The target is a MarR-family DNA-binding transcriptional regulator from Anaerotignum. Its site is mostly helical, with hydrophobic side chains bordered by charged residues and short loops.

Target sequence: MQPKISFCLEWKMVSNLMRHSANACTTCVEATNLTGMQLFILEYLYQHQEQDVFQRDLEAEFHVRRSTVTGILKGMEKKGLIQRLSVEEDARLKRIILTPQAKSLHREVEMAVVRMEKIALRGLSKAEIEVFLEILEKMKANLQEDMLTYDEQKGE

The starting design is a 65-residue, two-helix minibinder: MSEDERKLRVALLRAMNFFQQVIDEIAAAADDDDDDDDDDEETEKLALNMLDYYIKQTRELLDKV

This is the structural model for those sequences.
């Protein structure tokens, strides 16, 4: 009798295998123990490093409360990845600057992502990628609809 | 492999990772009986927004290649 395997369990197993493969070549990323949210913010700041990026830009871009962004940024600051500087004209404006350590870490993250892509997505054609993206779009829409239904029942 | 095709594949991989994170956040909320924890709701919302961001990036890159 074969065991029953759920879609979510199989997805999690594939995700774990990918993460293991990416970590095999990067020691600095593993030692820093970045969360997924911190990795996302690191990438965003790196892509926008030629501009002044303020904390409220992150709040607006990602549609999250100030306290949530502050918590993520405090963790990154503790790890030496950013500096937060108040603007004299408006103390509510917090300018976010990547440290040299963060820029070096970003290079390691990019190497890990490239390794994961070469292993996990090897042999996928453009047509297969398009179908997979359509599947992801449908699953995202289903989850988004469920979260909206939950919010309506919970909120007022 | 062109630079655009590589960027496409990276964007797709990131979308997959954030889809897993959305699943993890929903599962964690279901296990917790704390009704007034705003941080759980914000974390689920952030994960979904990050997933949406990379899905859109992947779609844009797919149209280029």
């Amino acid at each position: 009798m074969q065991p029953k395997i759920s879609f979510c369990l199989e997805w999690k197993m594939v995700s774990n295998l990918m993460r293991h493969s990416a970590n095999a070549c990067t020691t600095c990323v593993e030692a820093t123990n970045l969360t997924g949210m911190q990795l996302f913010i690191l990438e965003y700041l790196y892509q926008h490093q030629e501009q002044d990026v303020f904390q409220r830009d992150l709040e607006a871009e990602f549609h999250v409360r100030r306290s949530t962004v502050t918590g993520i940024l405090k963790g990154m600051e503790k790890k030496g990845l950013i500096q937060r500087l108040s603007v004299e004209e408006d103390a509510r404006l917090k300018r976010i600057i990547l440290t040299p350590q963060a820029k070096s870490l970003h290079r390691e993250v990019e190497m890990a992502v490239v390794r994961m892509e070469k292993i996990a997505l090897r042999g996928l054609s453009k047509a297969e990628i398009e179908v997979f993206l359509e599947i992801l779009e449908k699953m995202k829409a289903n989850l988004q609809e469920d979260m909206l239904t939950y919010d309506e029942q919970k909120g007022e | 492999m062109s630079e655009d095709e590589r960027k496409l594949r990276v964007a797709l991989l990131r979308a997959m990772n954030f889809f897993q994170q959305v699943i993890d956040e929903i599962a964690a909320a279901a296990d917790d009986d704390d009704d007034d924890d705003d941080d759980d709701e914000e974390t689920e919302k952030l994960a979904l927004n990050m997933l949406d961001y990379y899905i859109k990036q992947t779609r844009e890159l797919l149209d280029k290649v």

All structures and outcomes here are model predictions, not experimental results. Each variant edits the best binder so far, called the parent sequence, and is compared with it.

## Variant 1

Problem: The binder's Leu48 packs on the target's Gln144 and Met147, and its Arg59 forms salt bridges with the target's Glu130 and Glu137. If I introduce L48I and R59E, does predicted binding go down?

Solution: Yes, it drops sharply, leaving no reliable pose. Placing glutamate among glutamates probably causes repulsion, though L48I may contribute.

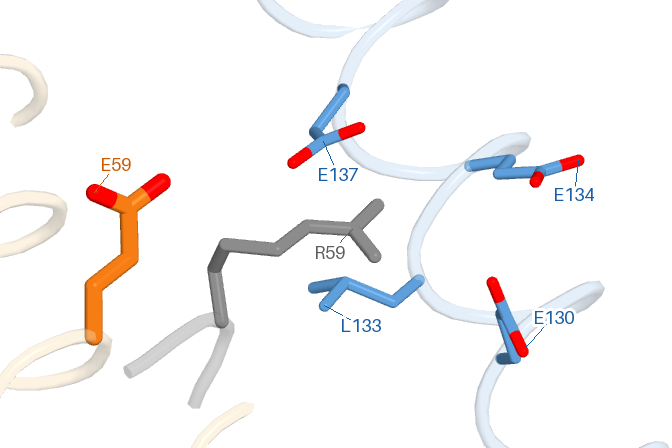
R59E, overlaid on the parent's pose, near Glu130 and Glu137, with the old side chain gray, the new orange and target residues blue. These views use one predicted model apiece and draw its polar contacts as dashes; the text follows the consensus of the predictions, so the two can differ.

## Variant 2

Problem: The binder's Glu41 lies near the target's like-charged Asp151, and Asn49 hydrogen-bonds to the target's Phe62 backbone. True or false: E41K with N49A weakens predicted binding.

Solution: False; it improves, and both edits carry forward. Lys41 forms a salt bridge with the target's Asp151 and touches its Tyr150, while Ala49 rests on its Phe62. Turning repulsion into attraction plausibly helps.

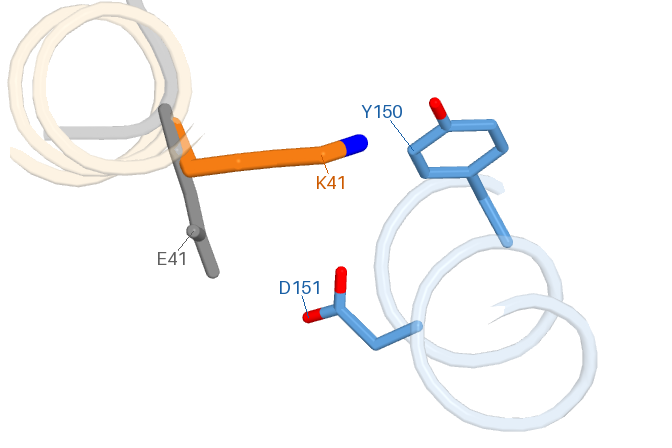
E41K beside the target's Tyr150 and Asp151.

## Variant 3

Problem: The binder's Leu13 contacts the target's Met18 and Met116, Phe19 its Trp11 and Leu136, and Tyr53 its Phe40 and Tyr44. Might L13R, F19Y and Y53M be expected to bind more poorly?

Solution: Yes, far poorer binding is expected, with no dependable pose. Burying a charge or hydroxyl against hydrophobic surfaces may be costly.

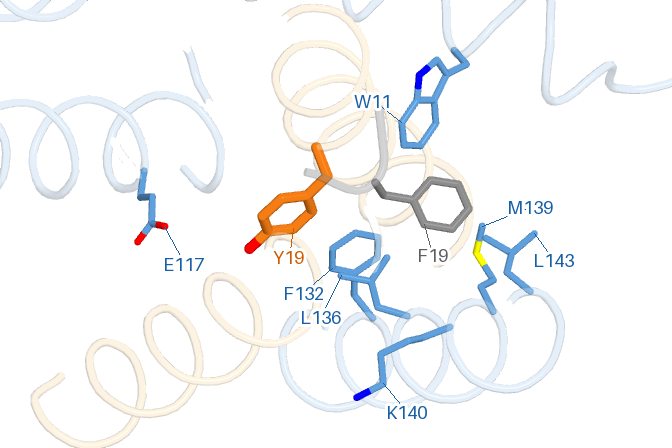
F19Y among the target's Trp11, Leu136, Met139 and Leu143.

## Variant 4

Problem: The binder's Glu42 forms a salt bridge with the target's Arg65, and Val65 contacts the target's Lys126. Would you expect E42Q and V65D to help?

Solution: No, predicted engagement seems unaffected, so the parent sequence stays. Gln42 still hydrogen-bonds to the target's Arg65 backbone, perhaps making the charge dispensable. Asp65 only grazes the target's Lys126.

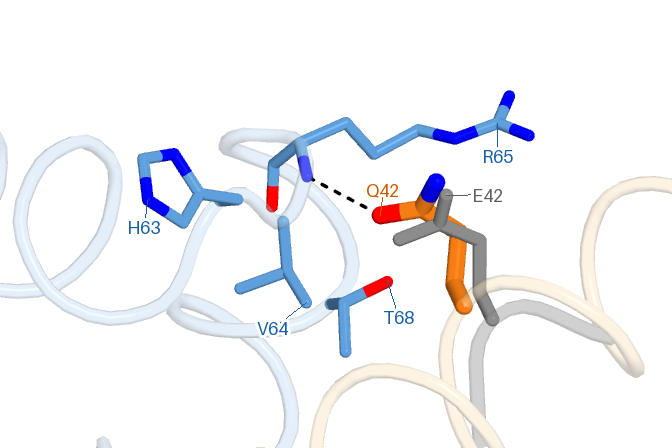
E42Q beside the target's Val64, Arg65 and Thr68.

## Variant 5

Problem: The binder's Gln20 contacts the target's Trp11, Lys12 and Ser15, and Leu48 its Gln144 and Met147. Do Q20Y and L48Q leave predicted binding unchanged?

Solution: No, it goes down. Tyr20 keeps the same neighbors, but Gln48 scarcely reaches its own, and the binder's Asp24 loses a salt bridge to the target's Lys12. Lost hydrophobic packing may matter.

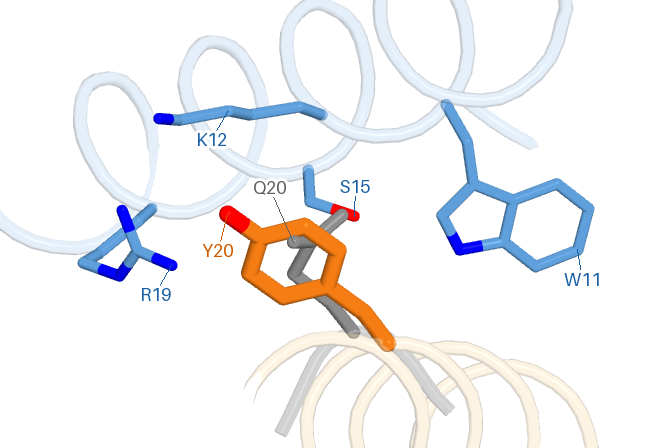
Q20Y beside the target's Trp11, Lys12 and Ser15.

## Variant 6

Problem: The binder's Arg9 bonds to the target's Glu117 and the backbone of Leu121 and Leu124. Met16 touches the target's Trp11 and Phe132, and Leu62 its Lys126 and Glu130. If I introduce R9K, M16L and L62N, does predicted binding fall?

Solution: Yes, steeply, and no trustworthy pose emerges. Lysine may not reproduce arginine's hydrogen bonds, and the other edits may disturb packing.

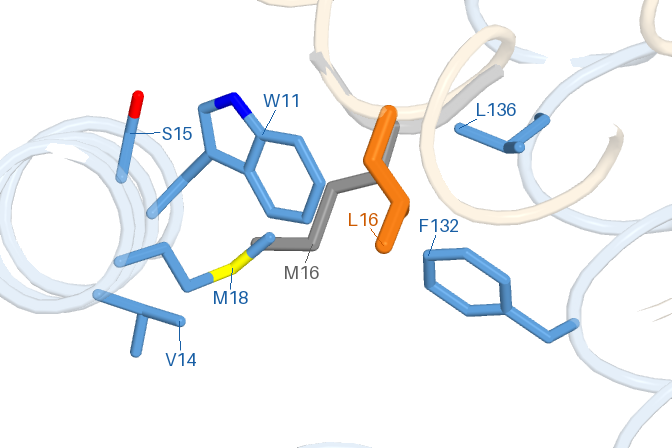
M16L among the target's Trp11, Met18 and Phe132.

## Variant 7

Problem: The binder's Lys45 hydrogen-bonds to the target's His63 backbone, and Arg59 pairs with its Glu130 and Glu137. True or false: K45V with R59N weakens predicted binding.

Solution: True, greatly; the model cannot place the binder reliably. Valine's side chain cannot hydrogen-bond and asparagine cannot form salt bridges, so either loss could matter.

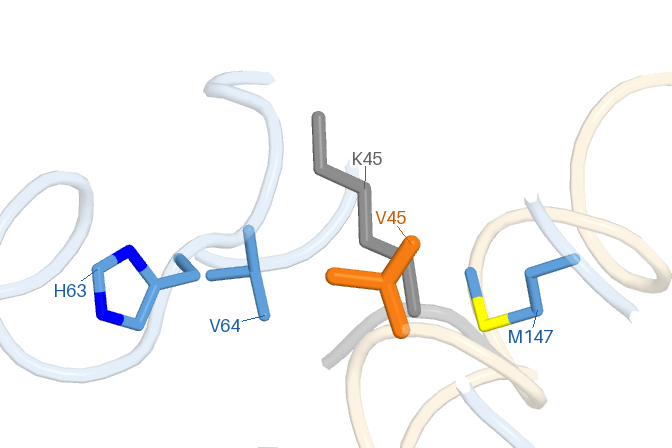
K45V near the target's His63, Val64 and Met147.

## Variant 8

Problem: The binder's Met1 grazes the target's Glu117, while Met16 nestles against its Trp11, Val14, Met18 and Phe132. Might M1F and M16E be expected to bind more poorly?

Solution: Yes, much poorer binding is expected. Phe1 remains peripheral. Glu16 hydrogen-bonds to the target's Trp11 and Ser15, which probably cannot repay burying a charge in this hydrophobic pocket.

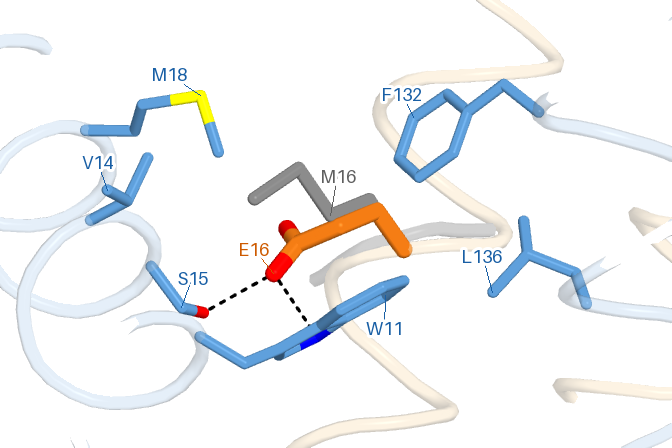
M16E among the target's Trp11, Ser15, Met18 and Phe132.

## Variant 9

Problem: The binder's Asp37 brushes the target's Lys154, and Ile55 packs on its Leu136, Glu137 and Lys140. Would you expect D37P and I55K to help?

Solution: No, they should greatly hinder engagement, and the predicted pose is unreliable. Lysine brings charge to a packed position, while proline may distort the second helix.

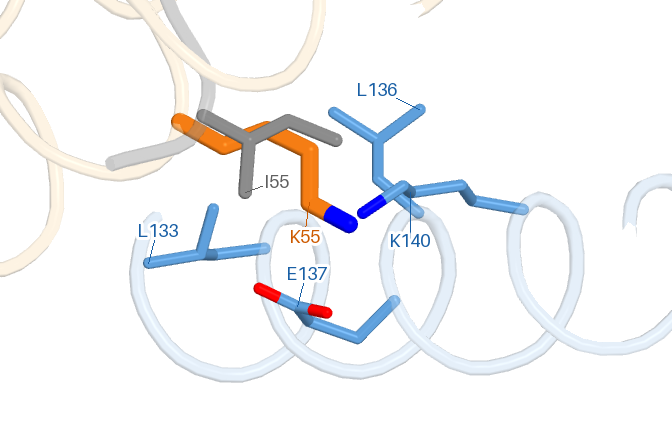
I55K near the target's Leu136, Glu137 and Lys140.

## Variant 10

Problem: The binder's Leu13 contacts the target's Met18, Met116 and Glu117, and Phe19 its Trp11, Leu136, Met139 and Leu143. Glu44 hardly reaches the target's Met147. Do L13V, F19M and E44W leave predicted binding unchanged?

Solution: No, it goes up, and this becomes the parent sequence. Val13 gains the target's Val113 and Leu121, Met19 stays against its Trp11, and Trp44 covers its Met147 and Tyr150. Better hydrophobic fit is plausible, but no edit is isolated.

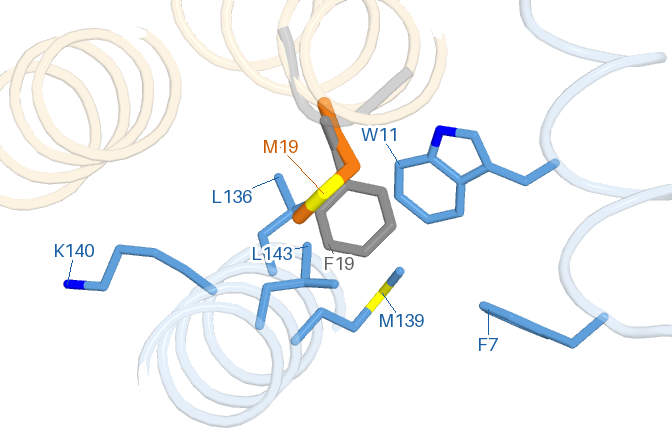
F19M among the target's Trp11, Leu136 and Met139.

## Variant 11

Problem: The binder's Leu12 packs on the target's Ile129, Phe132 and Leu133, and Glu42 pairs with its Arg65. If I introduce L12V and E42D, does predicted binding go down?

Solution: Yes, it drops. Asp42 keeps the salt bridge, but Val12 trades the target's Ile129 and Leu133 for Leu121, perhaps underfilling the pocket. The binder's Lys41 also loses the target's Asp151.

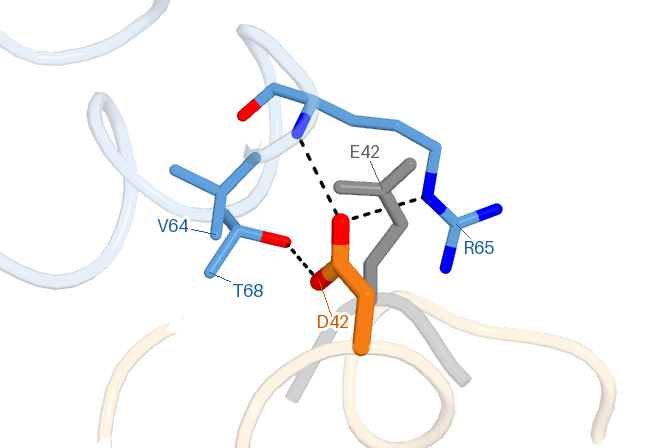
E42D beside the target's Val64, Arg65 and Thr68.

## Variant 12

Problem: The binder's Asn17 hydrogen-bonds to the target's Ser15, and Glu42 pairs with its Arg65. True or false: N17Q with E42D weakens predicted binding.

Solution: False; it holds about level, and the parent sequence stays. Gln17 loses its hydrogen bond, while Asp42 retains one to the target's Arg65 backbone. E42D thus seems tolerable, implicating L12V in the previous decline.

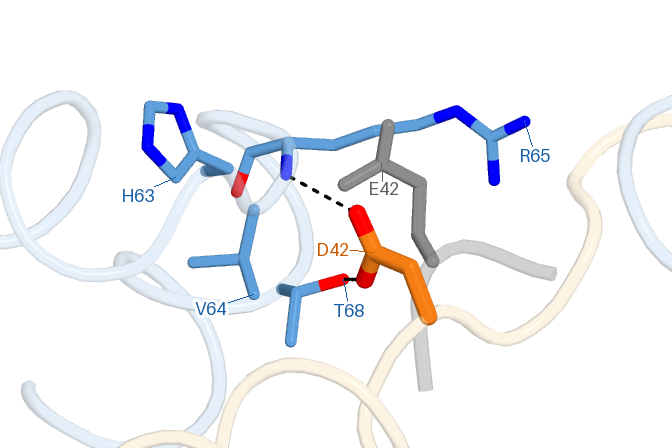
E42D near the target's His63, Val64, Arg65 and Thr68.

## Variant 13

Problem: The binder's Met19 contacts the target's Trp11, Leu136 and Met139, and Arg59 pairs with its Glu130 and Glu137. Might M19G and R59N be expected to bind more poorly?

Solution: Yes, far poorer binding is expected. Gly19 makes no lasting contact, and Asn59 keeps only a hydrogen bond to the target's Glu137. Both the emptied pocket and the lost charge probably hurt.

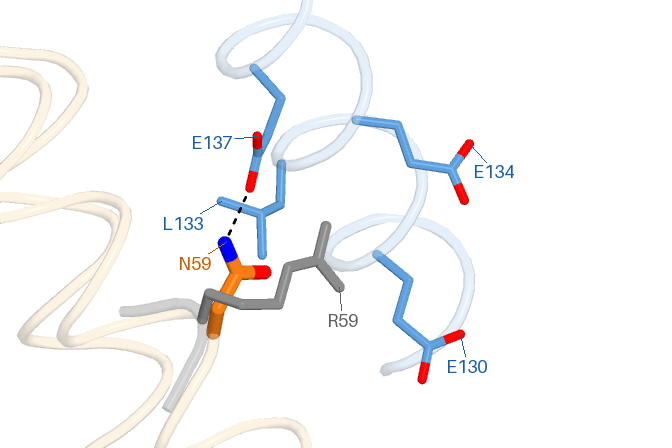
R59N near the target's Glu130, Leu133 and Glu137.

## Variant 14

Problem: The binder's Gln20 touches the target's Trp11, Lys12 and Ser15, and Leu62 its Lys126 and Glu130. Would you expect Q20W and L62R to help?

Solution: No, they are predicted to hinder engagement severely. Trp20 swaps the target's Ser15 for Cys8, and Arg62 pairs with its Glu130 but leaves Lys126. A bulky ring may fit poorly, though these contacts hardly explain so large a drop.

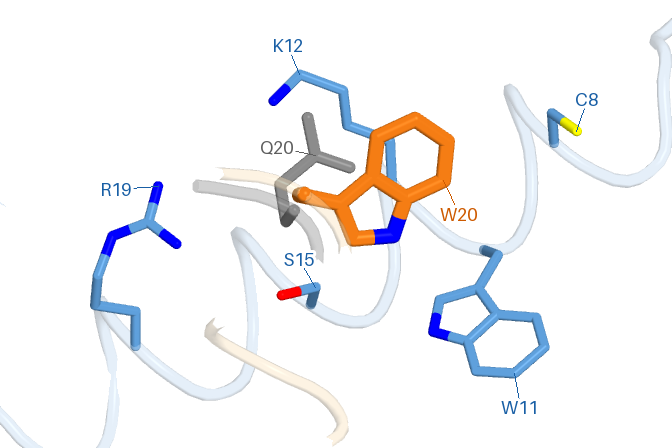
Q20W beside the target's Cys8, Trp11 and Lys12.

## Variant 15

Problem: The binder's Arg14 forms a salt bridge with the target's Glu43, and Val65 contacts its Lys126. Do R14D and V65S leave predicted binding unchanged?

Solution: No, it falls sharply. Asp14 loses the bridge, while Ser65 hydrogen-bonds to the target's Lys126. Since position 65 accepted aspartate earlier, charge reversal near the target's Glu43 is the likelier cause.

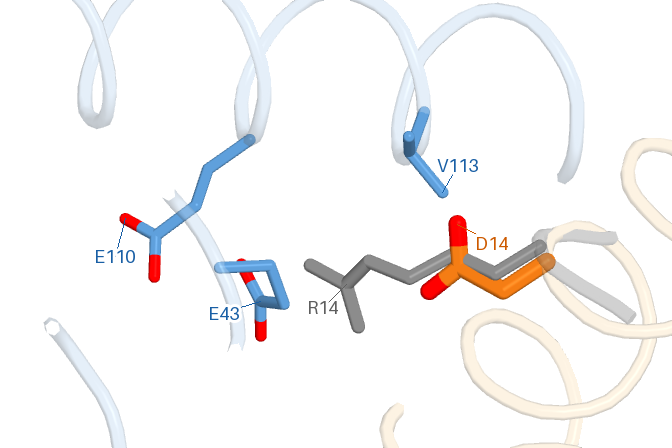
R14D near the target's Glu43, Glu110 and Val113.

## Variant 16

Problem: The binder's Phe18 packs on the target's Phe40, and Thr43 grazes its Met37. If I introduce F18Q and T43M, does predicted binding go down?

Solution: No, it goes up, and both edits carry forward. Gln18 largely withdraws from the target's Phe40, while Met43 packs on its Met37. Methionine's longer nonpolar reach may help, though neither edit is tested alone.

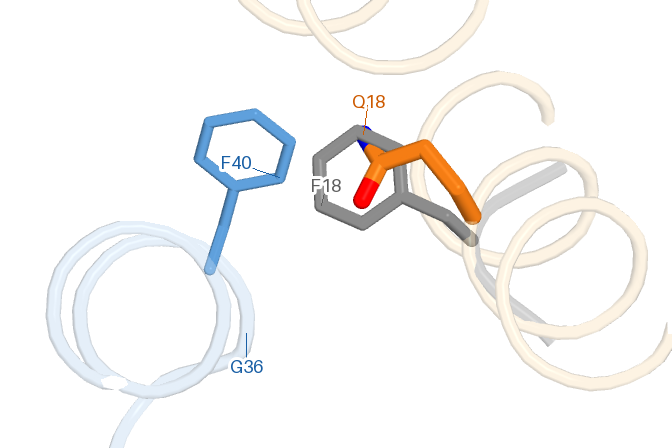
F18Q near the target's Gly36 and Phe40.

## Variant 17

Problem: The binder's Asp39 pairs with the target's Arg65, and Leu48 contacts its Leu143, Gln144 and Met147. True or false: D39E with L48F weakens predicted binding.

Solution: False; it is about the same, so the parent sequence stays. Glu39 loses the salt bridge, while Phe48 additionally reaches the target's Lys140. The changes may cancel, or both may matter little.

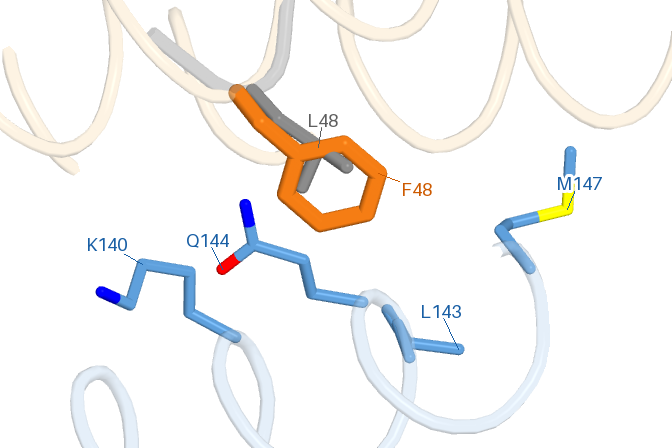
L48F among the target's Lys140, Leu143, Gln144 and Met147.

## Variant 18

Problem: The binder's Met19 contacts the target's Trp11, Met139 and Leu143, and Trp44 its Met147 and Tyr150. Might M19F and W44R be expected to bind more poorly?

Solution: No; predicted binding is similar, and neither edit is kept. Phe19 adds the target's Phe7, while Arg44 keeps its Met147 but loses Tyr150. Position 19 apparently accepts either large hydrophobic residue.

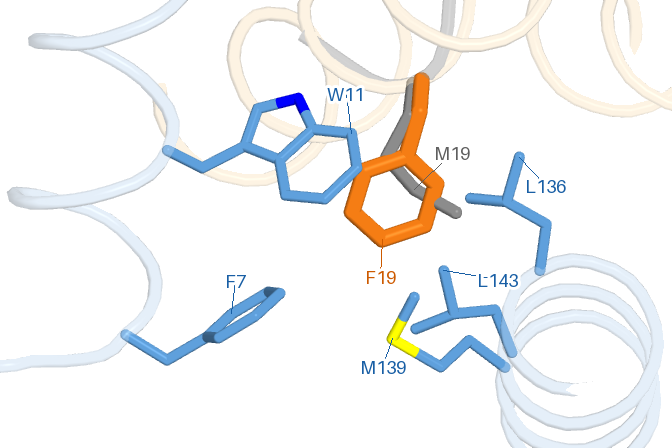
M19F among the target's Phe7, Trp11, Met139 and Leu143.

## What the predictions favor

The best design is variant 16, carrying L13V, F18Q, F19M, E41K, T43M, E44W and N49A. It is predicted to bind far better than the start, with a confidently modelled interface.

Final sequence: MSEDERKLRVALVRAMNQMQQVIDEIAAAADDDDDDDDDDKEMWKLALAMLDYYIKQTRELLDKV

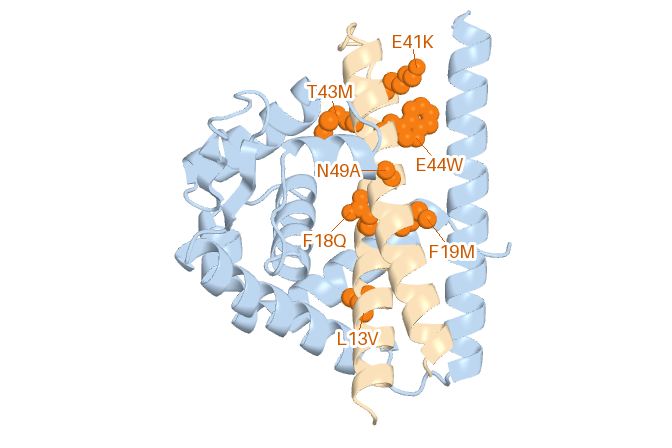
The final complex, with the target pale blue, the binder pale orange and changed side chains as orange spheres.

Because edits come in groups, individual preferences remain inferences. The predictions favor nonpolar binder residues: Leu12 against the target's Ile129 and Phe132, Val13 against its Met116, Met16 and methionine or phenylalanine at 19 against its Trp11, and Ile55 against its Leu136. Leucine or phenylalanine at 48 suits the target's Met147, and Met43 its Met37.

Around this core, they favor positive binder residues facing the target's acids: Arg9 at Glu117, Arg14 at Glu43, Lys41 at Asp151 and Arg59 at Glu137. Binder positions 42 and 65 seem more forgiving. They disfavor charges at binder positions 13, 16 and 55, acids at 14 and 59, a smaller residue at 12, glycine at 19 and bulky aromatics at 20.